MraZ is a transcriptional regulator from Bacillota. Its binding site in this example combined an N-terminal stretch running into a strand, a second strand and its adjoining loop, and a largely helical C-terminal region.

The target sequence, possibly a single domain, was: MLIGEYQHIVDAKGRVFIPARFREELGLRFIVSKGLDNCLFVYSIKEWALLEEKIRSLPLSKARNLQRFFFAGAAEVEADKQGRVLIPQSLRDYASLTKEVTIIGASNRVEIWDKQKWEDMCEGITPQSIAEAMDELGF

The starting binder was a nanobody (VHH): EVQLVESGGGLVQPGGSLTLSCAASGFTIDGLIMAWYRQAPGKKRELVAFIRSFGKTGYMDSVKGRFTISRDNAKNSVYLQMNSLRAEDTAVYYCAAISLAAKFGSWGQGTLVTVSS

Numbering is sequential along each chain, without an antibody scheme. All structures and effects on binding described here came from computational prediction, not from experiment.

The first round tested L32I+G105N on the starting design. The binder's Leu32, in CDR1, rested against target Ile3, while Gly105 in CDR3 grazed target Phe139. Given these mutations, the model expected diminished binding. It could not place the variant reliably, so the contacts did not explain the loss, and the starting design remained the current lead.

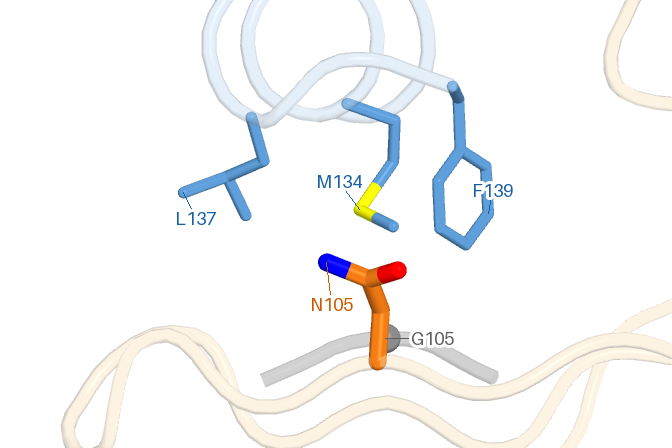
G105N is shown with the old residue in gray, the new side chain in orange and target Met134, Leu137 and Phe139 in blue. The close-ups each come from a single predicted structure, whose polar contacts are dashed; the description keeps to bonds found in a majority of the models.

F104W changed a CDR3 phenylalanine that lay against target Met1 and Ile3. Carrying it, the binder was predicted to attach more firmly, and this variant became the current lead. Trp104 kept the Ile3 contact, and framework Arg45 gained a hydrogen bond to the backbone of target Phe139. The larger ring may have adjusted how the nanobody was seated.

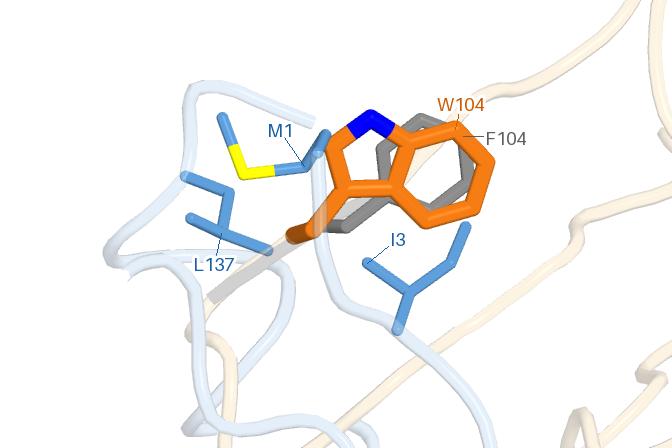
F104W is shown beside target Met1, Ile3 and Leu137.

F54M+S99M replaced Phe54 in CDR2, which covered target Glu5, Tyr6 and Gln7, and Ser99 in CDR3, which touched target Ile3. Introducing the pair decreased the computed affinity. Met54 retained only Gln7, Met99 reached target Ile3, Gly4 and Ile104, and the binder's Arg45 lost its hydrogen bond. Extra bulk at position 99 may have displaced the binder.

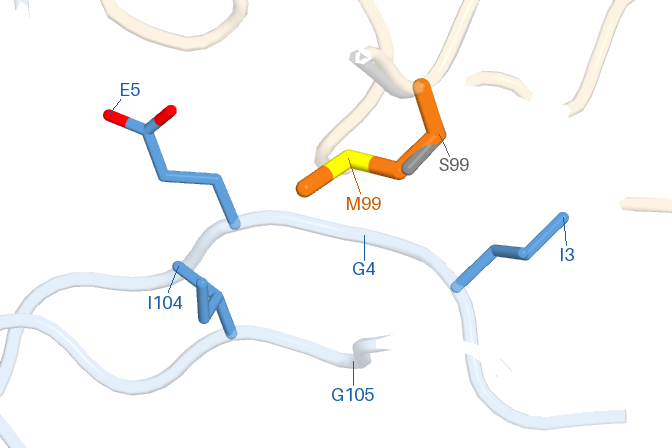
S99M is shown with target Ile3, Gly4 and Ile104.

F54H+I98V altered the same phenylalanine along with Ile98 in CDR3, which met target Met134. These mutations made the modelled nanobody bind better, and both were carried forward. Val98 still met Met134, while His54 contacted only target Gln7. Broad coverage of the strand by position 54 thus seemed dispensable, although neither mutation could be credited alone.

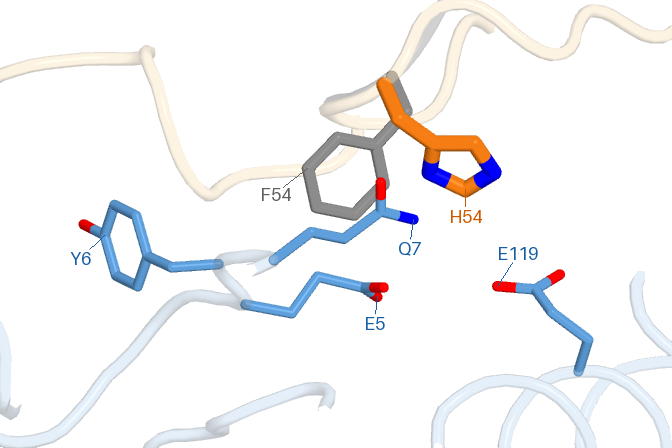
F54H is shown with target Glu5, Tyr6, Gln7 and Glu119.

S99T+S106R changed two CDR3 serines, the first against target Ile3 and the second just brushing Met134. Compared with the current lead, the pair was predicted to reduce affinity. Thr99 kept Ile3, and Arg106 skimmed target Phe139. The binder's Asp30 gained backbone hydrogen bonds to target Tyr6 and Arg21, but framework Tyr37, Arg45 and Tyr94 all left Phe139, which perhaps cost more.

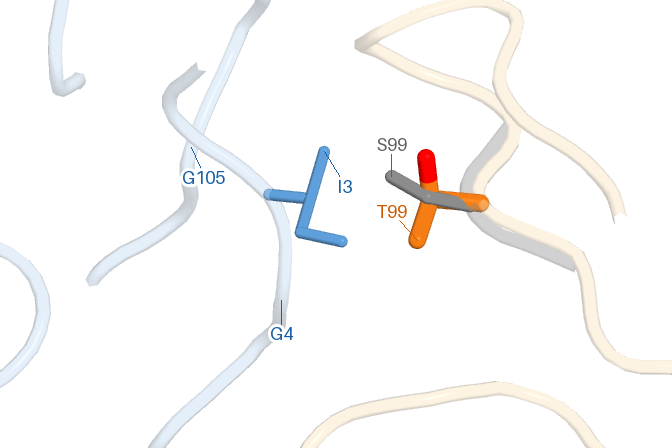
S99T is shown beside target Ile3, Gly4 and Gly105.

Next came R52I+A102I. The binder's Arg52 formed salt bridges with target Glu5 and Glu119 and touched Cys122, while its Ala102 nestled among target Ile3, Ala106 and Ser107. Given this pair, the model expected greatly diminished binding and found no dependable pose. Isoleucine cannot pair with carboxylates, and it may also have been too large for the alanine's place.

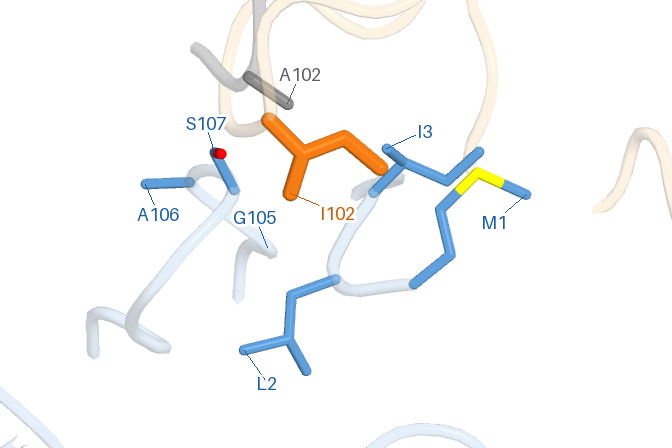
A102I, laid onto the earlier design's pose, is shown with target Ile3, Ala106 and Ser107.

G31R added a side chain to a CDR1 glycine whose backbone was hydrogen-bonded to that of target Glu5. Carrying it, the binder was expected to attach far less firmly. Arg31 kept the bond and added contacts with target Gly4, Glu5 and Tyr6, so the contacts did not explain the loss. Possibly the loop needed a conformation that glycine adopts most easily.

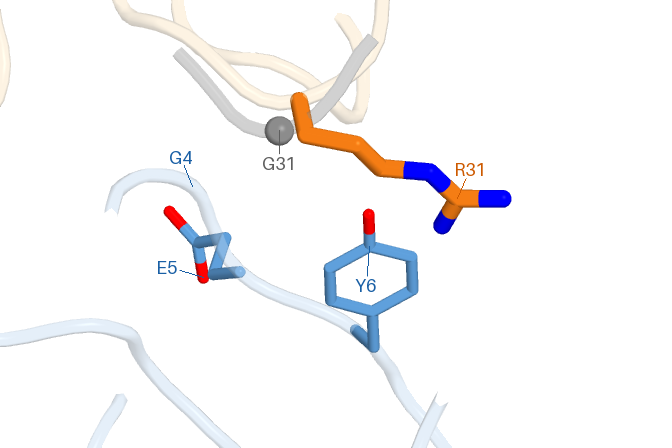
G31R is shown with target Gly4, Glu5 and Tyr6.

G105W replaced the CDR3 glycine, by then in faint contact with target Met134 and Leu137. Introducing it decreased the predicted affinity. Trp105 leaned on Leu137, but framework Tyr37, Tyr94 and Trp107 lost target Ala131, Phe139 and Gly138, respectively. The ring seemed to win its contact at the framework's expense.

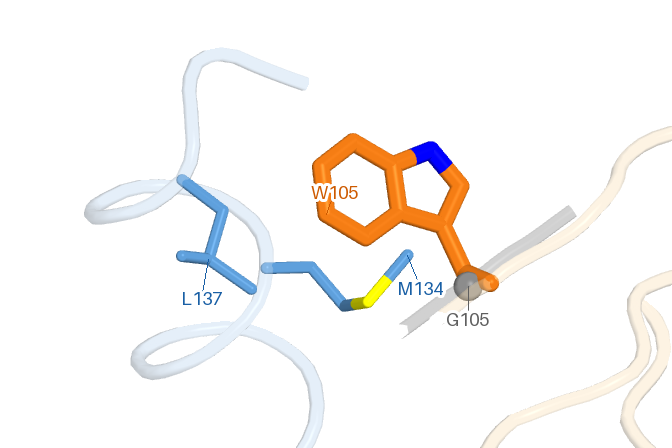
G105W is shown beside target Met134 and Leu137.

A97I+K103L changed two CDR3 residues, Ala97 grazing target Met134 and Lys103 grazing target Leu137. The pair made the modelled nanobody bind far worse. No reliable arrangement of the complex emerged, leaving the cause unresolved, but larger or more hydrophobic side chains near a nonpolar surface were evidently no guarantee of a gain.

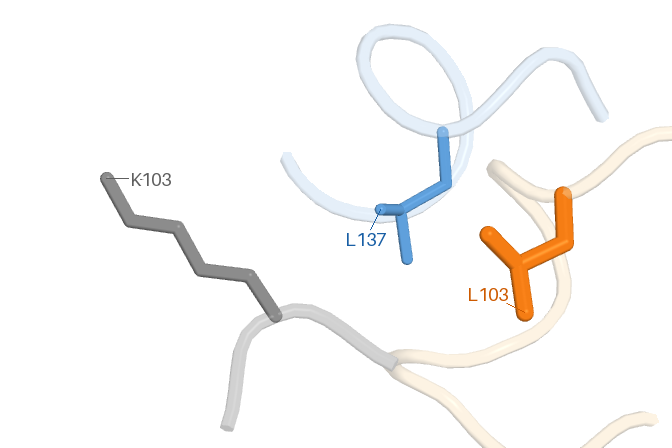
K103L, laid onto the earlier design's pose, is shown with target Leu137.

V98W+K103D altered that lysine again, together with the binder's Val98, which sat on target Met134. Relative to the current lead, it was predicted to reduce affinity sharply. Trp98 met target Ile130 instead, Asp103 had no stable partner, and framework Tyr37, Arg45 and Tyr94 lost target Phe139. Tryptophan was plausibly too large here, though the charge reversal may have contributed.

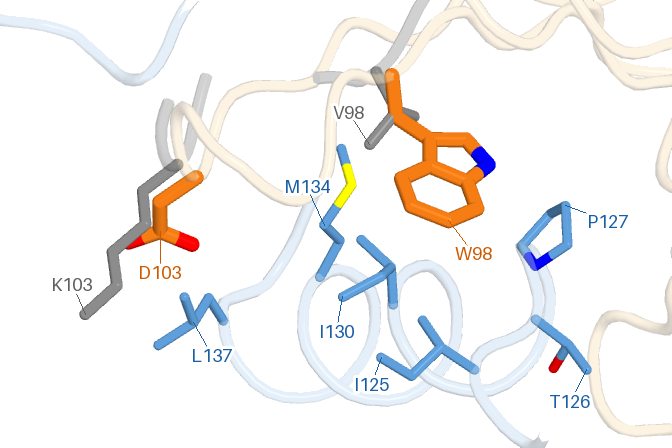
V98W+K103D is shown with target Ile130, Met134 and Leu137.

In Y59M+A96F, the replaced binder residues had only slight contacts, Tyr59 with target Pro127 and Ala96 with target Met134. Given these mutations, the model expected weaker binding. Met59 stayed peripheral and Phe96 pressed on Met134, while binder Thr28 and Lys103 gained target Arg21 and Leu137, respectively. However, framework Tyr37 lost target Ala131 and Phe139, and Arg45 also left Phe139, suggesting another unfavorable trade.

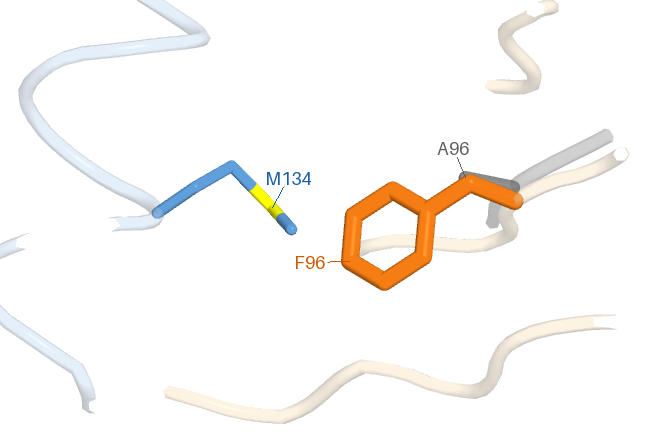
A96F is shown beside target Met134.

F50R+S106M replaced Phe50 in CDR2, which lay across target Ile125, Thr126, Pro127 and Ile130, and the binder's Ser106, at the edge of target Met134. Carrying both, the binder was predicted to attach much less firmly. It could not be positioned with confidence. A charge on this mostly nonpolar patch was a likely liability, though its effect was not isolated.

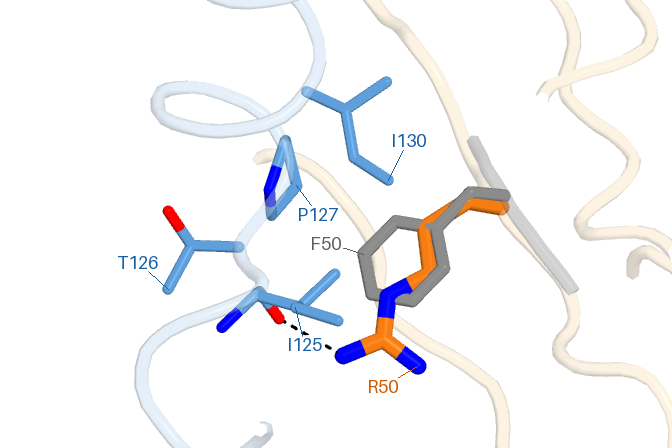
F50R is shown with target Ile125, Thr126, Pro127 and Ile130.

The next round applied F50D alone to the ring covering that patch. Introducing it greatly decreased the computed affinity. Asp50 touched only target Ile130, and the binder's Arg52 lost both salt bridges, bonding instead to the backbone of target Ile125. New CDR1 contacts did not compensate. The phenylalanine probably both buried nonpolar surface and helped position the arginine.

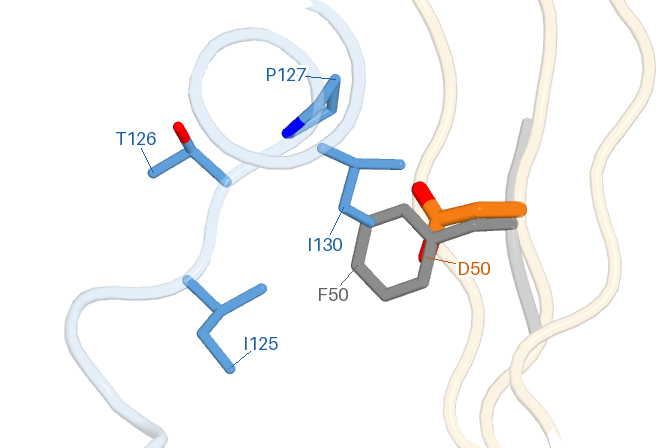
F50D is shown with target Ile125, Thr126, Pro127 and Ile130.

S53T+S106L changed binder serines that lightly touched target Glu5 and Met134, respectively. The pair made the modelled nanobody bind much worse. Thr53 rested on Glu5 and Leu106 grazed target Phe139, from which framework Tyr37, Arg45 and Tyr94 withdrew. The same withdrawal had accompanied Arg106, suggesting that a long side chain at this position interfered.

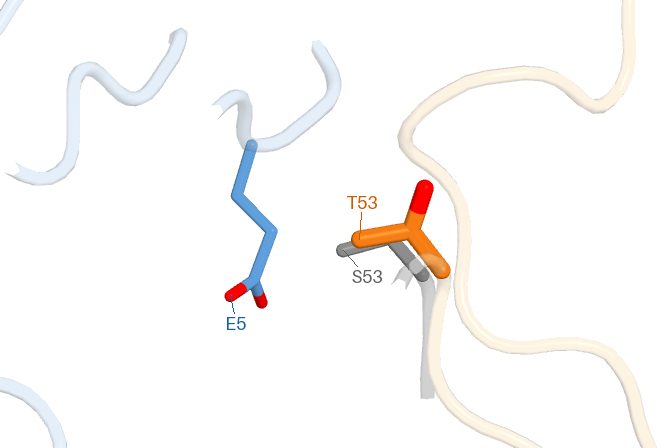
S53T is shown beside target Glu5.

S53N+V98I revisited the binder's Ser53, beside target Glu5, and Val98, on target Met134. Compared with the current lead, it was predicted to enhance affinity, and both mutations were kept. Asn53 hydrogen-bonded to the Glu5 backbone, Ile98 maintained the Met134 contact, and the binder's His54 gained packing and a hydrogen bond with target Glu119. This polar network was a plausible cause, although the restored isoleucine may have helped.

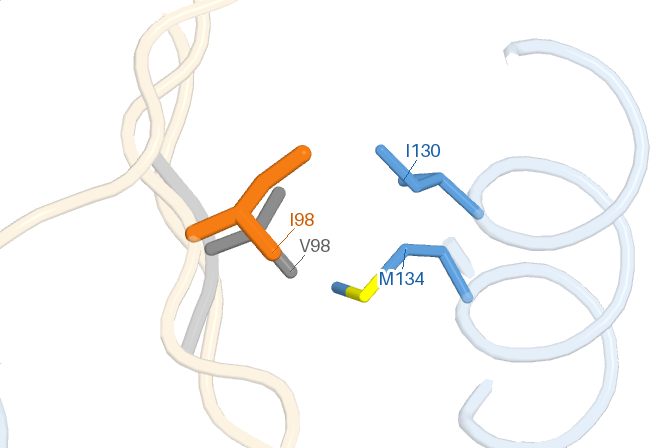
V98I is shown with target Ile130 and Met134.

G31Y+N53K replaced two binder residues that each hydrogen-bonded to the backbone of target Glu5. Given this pair, the model expected greatly diminished binding and offered no trustworthy pose. Losing the glycine may have sufficed, as with G31R, and lysine would also be a poor substitute for the short amide of asparagine.

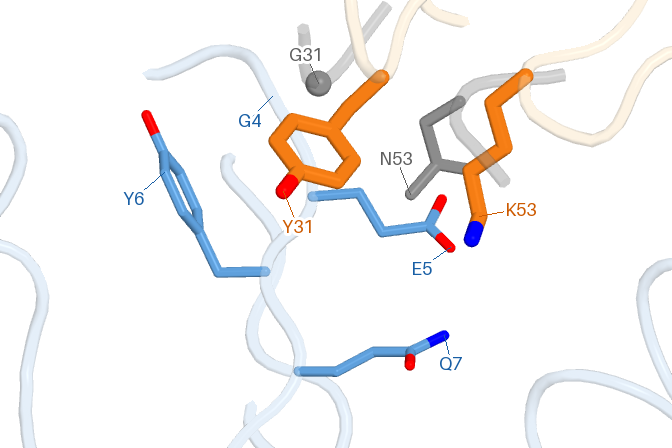
G31Y+N53K is shown with target Gly4, Glu5, Tyr6 and Gln7.

The best design overall carried S53N+F54H+F104W, with position 98 back at its original isoleucine. It was predicted to bind far better than the start, and its interface was modelled with moderate confidence.

Its sequence was: EVQLVESGGGLVQPGGSLTLSCAASGFTIDGLIMAWYRQAPGKKRELVAFIRNHGKTGYMDSVKGRFTISRDNAKNSVYLQMNSLRAEDTAVYYCAAISLAAKWGSWGQGTLVTVSS

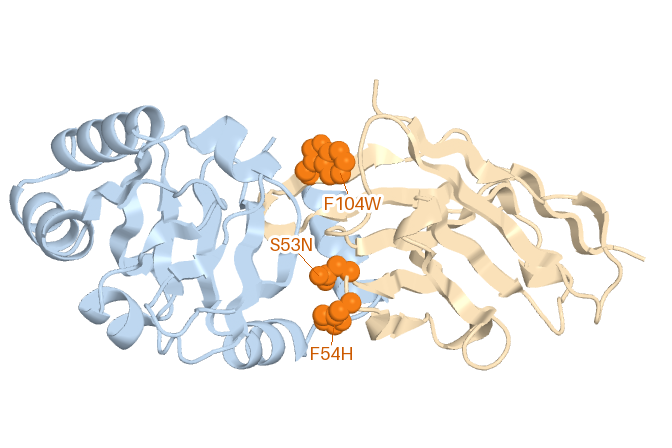
The final complex is shown with the target in pale blue, the binder in pale orange and the side chains that differ from the start as orange spheres.

The predictions favored a binder that met the target's N-terminal strand with polar groups: glycine at binder position 31 for backbone pairing, Arg52 bridging target Glu5 and Glu119, and Asn53 and His54 supplying hydrogen bonds. The binder's Asp30 added links to target Tyr6 and Arg21. The nonpolar surfaces were best served by binder Phe50 on the patch from target Ile125 to Ile130, a modest branched residue at position 98 against target Met134, and binder Leu32, Ala102 and Trp104 around target Ile3.

The predictions disfavored charge at binder position 50 and large side chains at 31 and 105. Less certainly, because those mutations came in pairs, they also favored small residues at 96, 97, 99, 102 and 106. Added bulk in CDR3 was generally a poor bargain when it cost the framework its contacts with target Phe139.